# Mutating a nanobody against a bacterial MGMT family protein

The target is an MGMT family protein from bacteria.

Target sequence: MTSLSARIYEIVRNIPRGEVMTYGQIAEMLGDKRLARAVGNALHKNPDRENIPCHRVVNFKGELSKSFAFGGIEAQRRLLESEGVEVVGDKVVIVNN

Starting nanobody, numbered sequentially along the chain: EVKLVESGGGLVQPGGSLRLSCAASGRTSNLIVMGWYRQTPGKQRDLVAGITRNGLAWYGDSVKGRFTISRDNTKNTVYLQMNSLKPEDTAVYYCAASGPLRRPGGDALYWGQGTQVTVSS

Structure prediction before any mutation:
Amino acid sequence: MTSLSARIYEIVRNIPRGEVMTYGQIAEMLGDKRLARAVGNALHKNPDRENIPCHRVVNFKGELSKSFAFGGIEAQRRLLESEGVEVVGDKVVIVNN
Amino acid sequence: EVKLVESGGGLVQPGGSLRLSCAASGRTSNLIVMGWYRQTPGKQRDLVAGITRNGLAWYGDSVKGRFTISRDNTKNTVYLQMNSLKPEDTAVYYCAASGPLRRPGGDALYWGQGTQVTVSS
């Protein structure tokens, strides 16, 4: 049986470079929207930043995390921008065209 | 966007088997997670099973060992093999999918219309 954290990390591993998901999306697919806090906690404790791209997870409004574990919101911004994601006012800009 | 169409539901005797399918169409690239939920009247939808694009699966406690989720990424289709069916498995089964965020502040999951599974003698 795969632990909750392991399931969270596996979903996050599958987020393509240049894309994001929300805490709520991940939580709901794991069975319960109320797991969003547990998703955030697991990503904060991410044991392997290089292979678990927790910077690709944002809140439902697209906002970056002020408590991002690997150097705060500025580090998350730089990682996302290096992947081609535009960030304005601490929110990702989703380009569909 | 993404449209999910379930099939394979029906009436089956206890101990029997059914296989559900859910075909995704539209902008299906990068559907990261797909899954099945079920709902009985008067209750909330419960997770039955989920699966990532690369095949990691998880199950609700009540179906573990009896149901198997699988996924064919070339057909954008997810399957639920349901064995050893019990009357308590009777429900509407919904396909769900999630991919990269497209509308901040909006609904992020795609849902099918549901397919009825009835387990009765």

All structures and changes in binding described here are computed predictions, with nothing measured at the bench.

## Step 1: Pro100His

Pro100His, in the binder's CDR3, is flagged for a large predicted loss of affinity. Histidine rests against target Glu19 as proline does, but neighbouring binder Arg102 loses its salt bridge to that glutamate. New contacts with target Ile94 and Asn97 do not compensate. Proline's ring restricts the backbone, so it may be holding the loop in a useful shape. The starting design remains the incumbent, the best design so far.

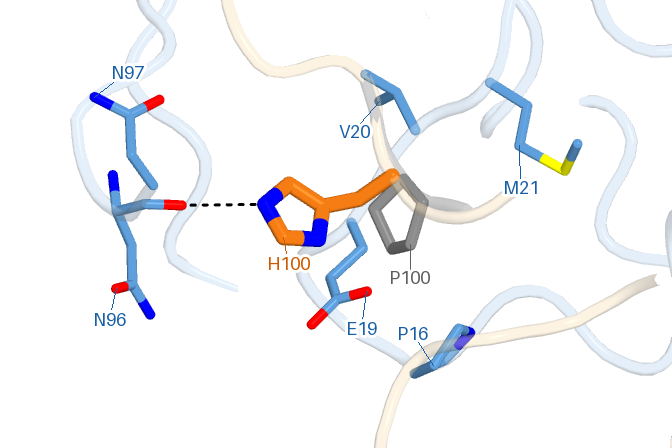
Pro100His, with the old side chain in gray, the new one in orange, and target residues including Pro16, Glu19 and Met21 in blue. Only one of the repeated predictions is pictured each time, with dashes for its possible hydrogen bonds; only those that persist from model to model count as bonds in the text.

## Step 2: Pro100Met

Binding to the target under Pro100Met is predicted to be impaired. Methionine keeps the contact with target Glu19 and also reaches Pro16 and Met21, while binder Ile32 loses touch with Met21. Touching more of the target is evidently not enough, perhaps because a flexible side chain cannot brace the loop as proline does. The incumbent stands.

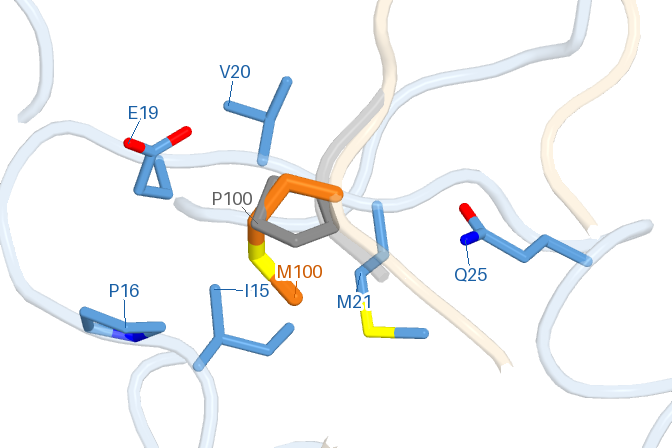
Pro100Met beside target Pro16, Glu19, Val20 and Met21.

## Step 3: Arg53Leu

The Arg53Leu substitution in CDR2 is roughly neutral for modelled affinity. Arginine forms a hydrogen bond to the backbone of target Asn14, whereas leucine simply lies against that residue. The even trade suggests that neither this bond nor the positive charge is essential. Arg53 stays.

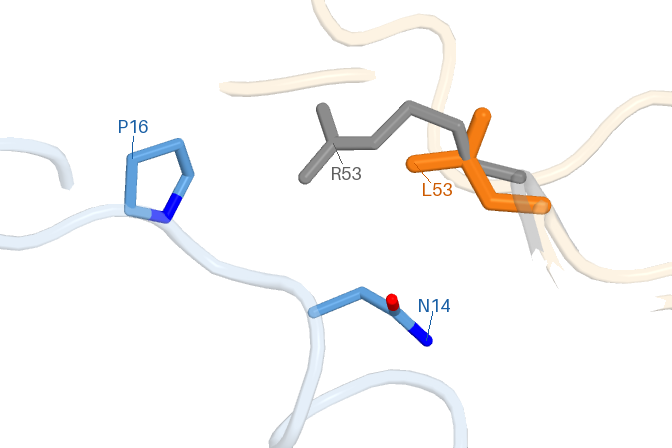
Arg53Leu with target Asn14 and Pro16.

## Step 4: Arg102Lys

Arg102Lys, in CDR3, registers as making little difference to predicted affinity. The salt bridge to target Glu19 disappears, and the lysine's backbone forms a hydrogen bond to target Asn96. Either the new bond compensates or the salt bridge contributes little, which cautions against blaming step 1 on that bridge alone. The mutation is not kept.

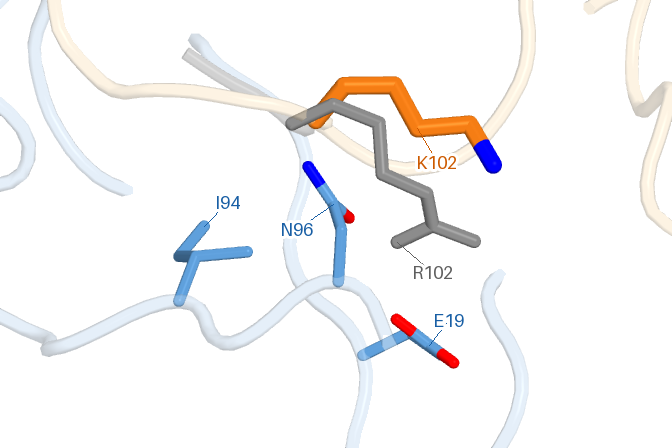
Arg102Lys with target Glu19, Ile94 and Asn96.

## Step 5: Gly105Gln

Binding under Gly105Gln is expected to be preserved. This CDR3 glycine makes a backbone-to-backbone hydrogen bond with target Phe60, while glutamine finds no lasting partner. Nearby, the loop gains contacts with target Pro16 and Ile94 and gives up one with Lys61, so it seems able to settle differently at little cost. The incumbent is unchanged.

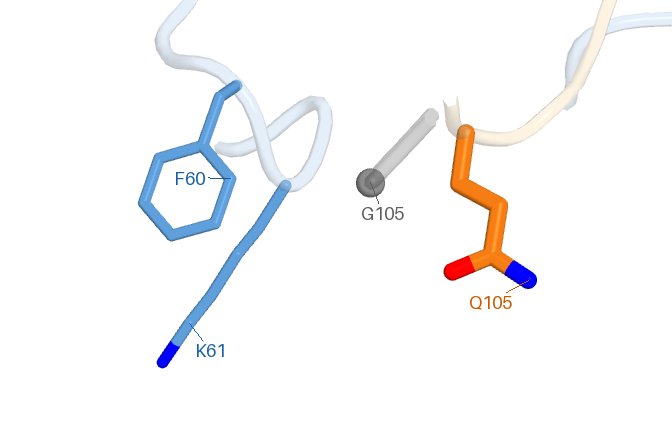
Gly105Gln near target Phe60 and Lys61.

## Step 6: Ala108Leu

The Ala108Leu substitution in CDR3 leaves computed affinity about the same. Alanine sits against target Gln25, and the longer leucine meets target Phe60 instead. Pairing leucine with an aromatic ring is reasonable chemistry, but here it replaces an existing contact and brings no net benefit. Ala108 is retained.

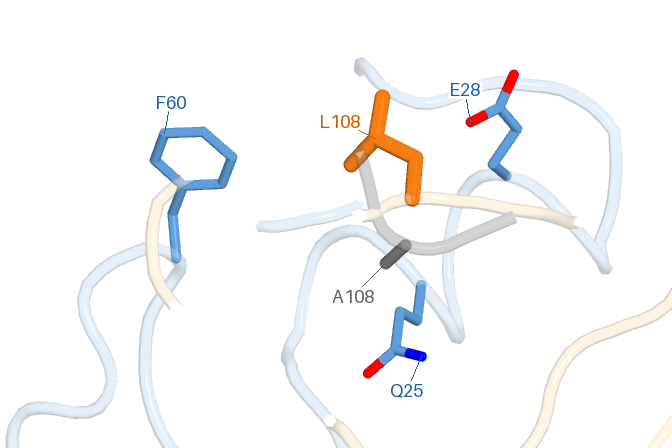
Ala108Leu among target Gln25, Glu28 and Phe60.

## Step 7: Ile32Ala

Ile32Ala, in CDR1, is flagged for a steep fall in predicted affinity. Isoleucine covers a largely hydrophobic patch formed by target Ile11, Asn14, Ile15 and Met21. Alanine's lone methyl group reaches only Asn14. The likely cost is the nonpolar surface that is no longer shielded from water, and the incumbent keeps its isoleucine.

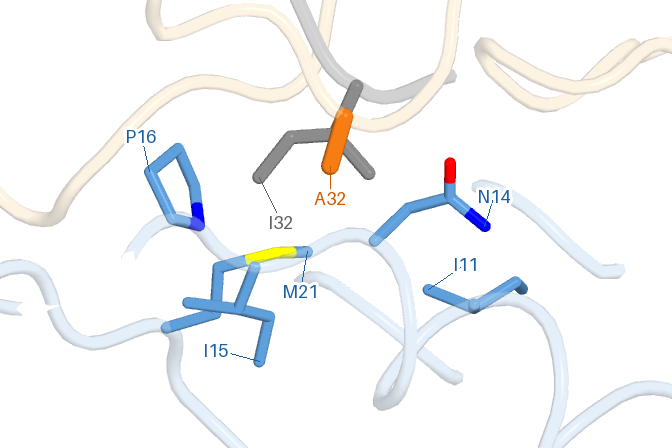
Ile32Ala with target Ile11, Asn14, Ile15 and Met21.

## Step 8: Thr52Tyr

Modelled binding is weakened by Thr52Tyr in CDR2. Threonine lies against target Glu10. Tyrosine keeps that contact, adds target Ile11 and bonds to the backbone of target Arg7. Its binder neighbours pay for this: Asn54 loses its hydrogen bond to target Asn14, Leu56 leaves Glu10, and Trp58 leaves Ile11. The ring probably crowds them, and the mutation is dropped.

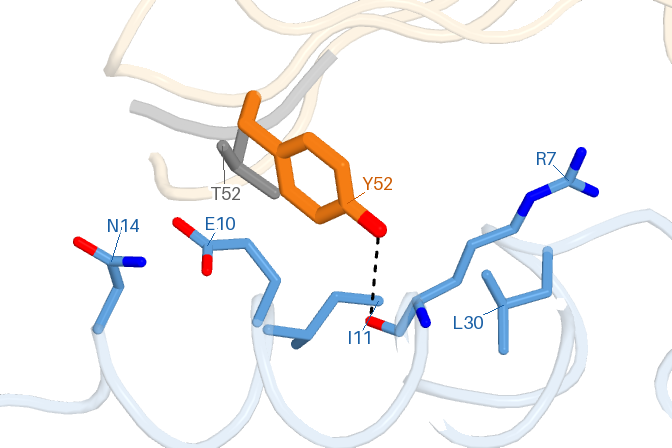
Thr52Tyr beside target Arg7, Glu10, Ile11 and Asn14.

## Step 9: Pro100Gly

The Pro100Gly substitution sharply reduces predicted affinity. Where proline presses on target Glu19, glycine only grazes Glu19, Val20 and Met21, and no other contact changes. Both larger and smaller replacements have now fared worse, which supports the idea that proline's rigidity and compact fit matter. The incumbent stands.

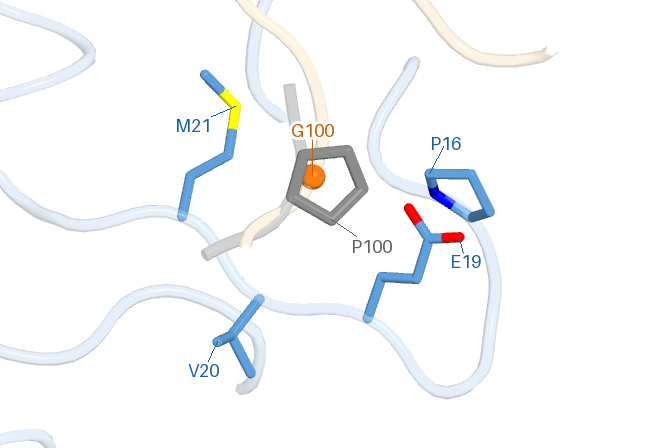
Pro100Gly with target Pro16, Glu19, Val20 and Met21.

## Step 10: Gly35Arg

Gly35Arg, at the end of CDR1, registers as a large loss in computed affinity. Glycine just brushes target Met29, while arginine lies against it and bonds to the backbone of target Glu28. However, binder Ser98 and Asn54 lose their hydrogen bonds to target Gln25 and Asn14, and binder Trp58 loses target Ile11. There is probably too little room for a long, charged side chain, so Gly35 stays.

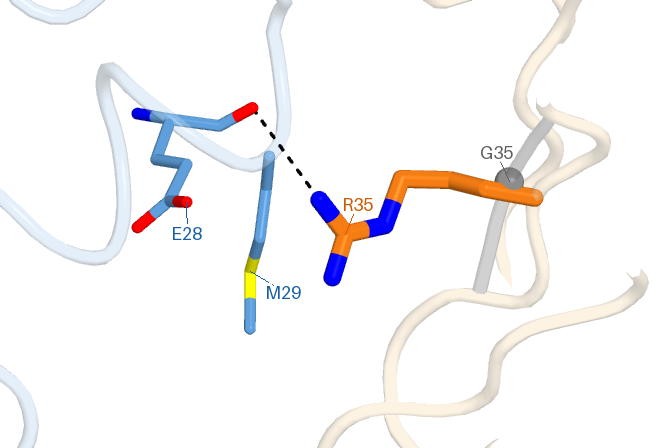
Gly35Arg next to target Glu28 and Met29.

## Step 11: Leu56Asn

Binding under Leu56Asn, in CDR2, is predicted to improve. Leucine only rests against target Glu10, whereas asparagine keeps that contact and adds a hydrogen bond, as suits an amide beside a carboxylate. Binder Thr52 also gains a bond to Glu10 while binder Asn54 loses its own, and framework contacts shift around target Glu28, Met29 and Gly31. The benefit may come from this wider adjustment as much as from any single bond. The Leu56Asn design becomes the incumbent.

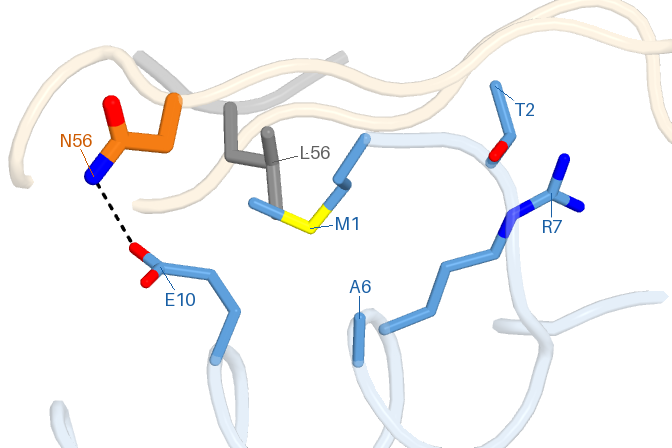
Leu56Asn with target Ala6, Arg7 and Glu10.

## Step 12: Leu109Asn

The Leu109Asn substitution in CDR3 enhances modelled affinity. In the incumbent, leucine touches target Glu28 and Met29. Asparagine fits against target Gln25 and Met29 and forms hydrogen bonds to Glu28 and the Gln25 backbone. An amide seems to suit this partly polar helix surface better than a hydrocarbon does. Elsewhere, binder Gln44 gains a bond to target Arg34, and binder Asn54 loses its bond to target Asn14. The incumbent is now Leu56Asn/Leu109Asn.

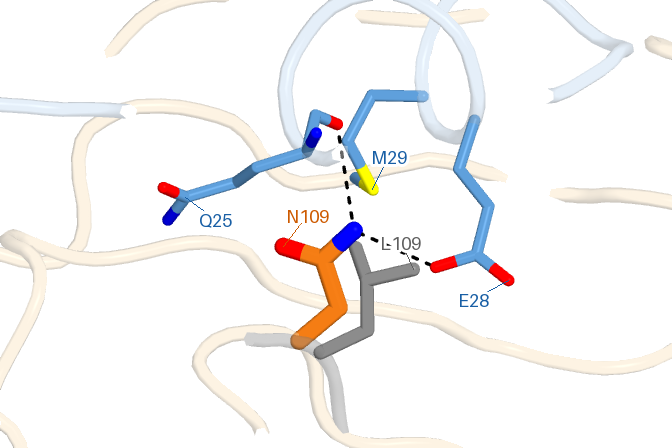
Leu109Asn beside target Gln25, Glu28 and Met29.

## Step 13: Arg53Ser

Arg53Ser comes out about level in predicted affinity. In the incumbent, arginine leans on target Asn14, and serine makes a hydrogen bond to it instead. Binder Asn54 also regains its bond to Asn14, but binder Thr52 loses its bond to target Glu10. As with leucine earlier, the position appears tolerant of quite different chemistry. The mutation is not carried forward.

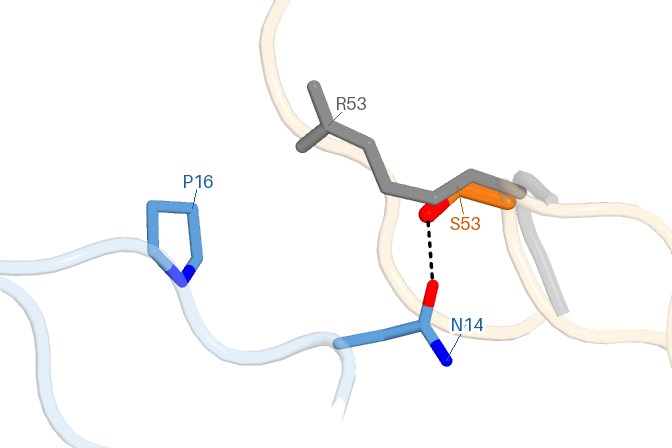
Arg53Ser with target Asn14 and Pro16.

## Step 14: Ile32Val

Computed binding is preserved under Ile32Val. The incumbent's isoleucine contacts target Asn14, Ile15, Pro16 and Met21, while valine contacts Ile11, Asn14 and Met21. Set beside the alanine result, this suggests that a branched hydrophobic side chain can lose one carbon and still cover enough of the patch. With nothing gained, Ile32 stays.

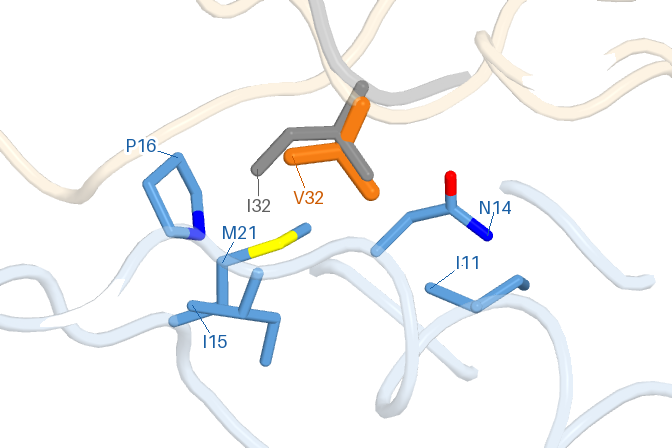
Ile32Val among target Ile11, Asn14, Ile15, Pro16 and Met21.

## Step 15: Thr52Lys

The Thr52Lys substitution greatly reduces predicted affinity. Threonine bonds to target Glu10 and nestles against Glu10, Ile11 and Asn14. Lysine might look like a natural partner for the glutamate, but the mutant cannot be placed reliably on the target, so there are no new contacts to interpret. Together with tyrosine, it hints that this site cannot accommodate a large side chain. The incumbent stands.

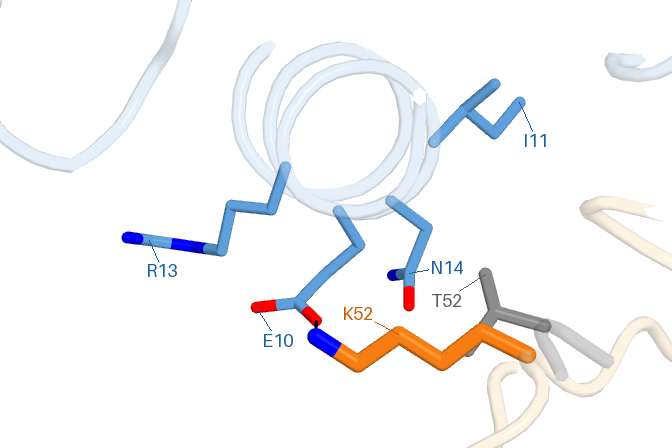
Thr52Lys with target Glu10, Ile11, Arg13 and Asn14.

## Step 16: Asn56Phe

Asn56Phe registers no clear change in modelled affinity. The hydrogen bonds from binder Asn56 and Thr52 to target Glu10 both go, but phenylalanine spreads across target Thr2, Arg7 and Glu10. Binder Asn54 and Asn109 also gain bonds to target Asn14 and Gln25. These gains plausibly offset the losses, so a polar residue is not the only option here. Asn56 is retained.

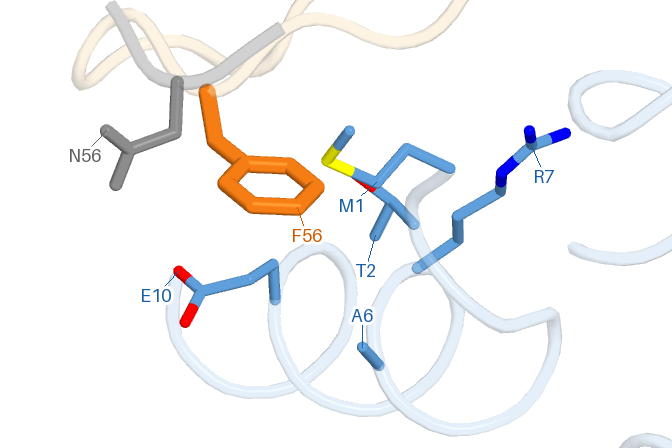
Asn56Phe beside target Met1, Thr2, Arg7 and Glu10.

## Step 17: Asp107Ser

Binding under Asp107Ser, in CDR3, is expected to hold steady. Neither residue makes a persistent contact with the target, and the only loss is the touch of binder Ala108 on target Gln25. The negative charge seems to matter little to the interface. The incumbent is unchanged.

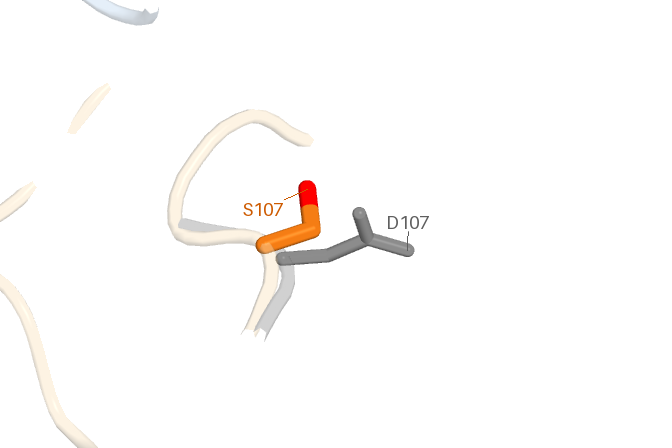
Asp107Ser, with no target residue near enough to be drawn.

## Step 18: Gly105Arg

The Gly105Arg substitution is approximately neutral for predicted affinity. Glycine's backbone bond to target Phe60 is lost, and arginine only skims Phe60 and Lys61. Binder Pro104 parts from Lys61, and binder Asp107 comes near the like-charged target Glu28. These changes look unfavorable and do not explain the even result, though glutamine also suggested that the backbone bond is dispensable. Gly105 stays.

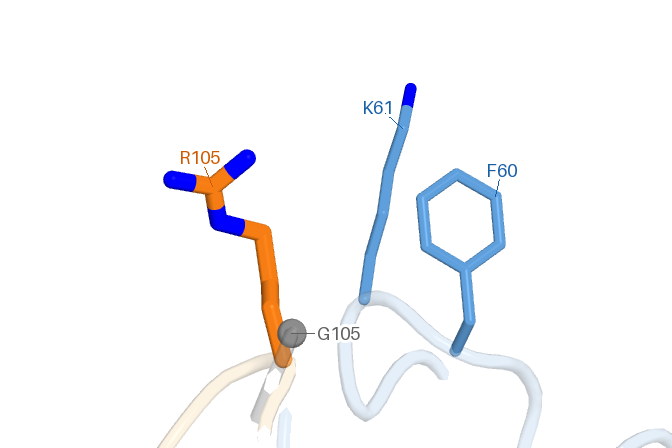
Gly105Arg near target Phe60 and Lys61.

## The final design

The best design is Leu56Asn/Leu109Asn. It is predicted to bind far better than the starting nanobody, and its interface is modelled with confidence.

Final sequence: EVKLVESGGGLVQPGGSLRLSCAASGRTSNLIVMGWYRQTPGKQRDLVAGITRNGNAWYGDSVKGRFTISRDNTKNTVYLQMNSLKPEDTAVYYCAASGPLRRPGGDANYWGQGTQVTVSS

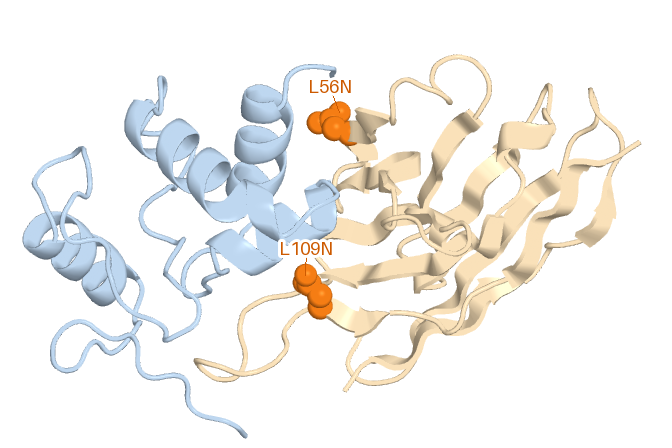
The final complex, with the target in pale blue, the binder in pale orange, and binder Asn56 and Asn109 as orange spheres.

## What this target wants from a binder

Along the target helix bearing Glu10, Ile11 and Asn14, the predictions favor a compact threonine at binder position 52 and a hydrogen-bonding asparagine at 56, where phenylalanine does about as well. The adjoining patch around target Ile15 and Met21 calls for a branched hydrophobic residue, isoleucine or valine, at binder position 32.

At target Gln25, Glu28 and Met29, the predictions favor asparagine over leucine at binder position 109, and beside target Glu19 they favor proline at binder position 100. Binder Val33, Tyr37, Trp58, Ser98 and Leu101 also contact the target in both the starting and final designs, though no mutation tests them.

The changes to avoid, by these predictions, are large side chains at binder positions 35 and 52, trimming Ile32 to alanine, and replacing Pro100. Binder positions 53, 102, 105, 107 and 108 tolerate the mutations tried without benefiting. Overall, the predictions favor modest polar side chains facing target Glu10 and Glu28, with the hydrophobic contacts and the CDR3 proline left in place.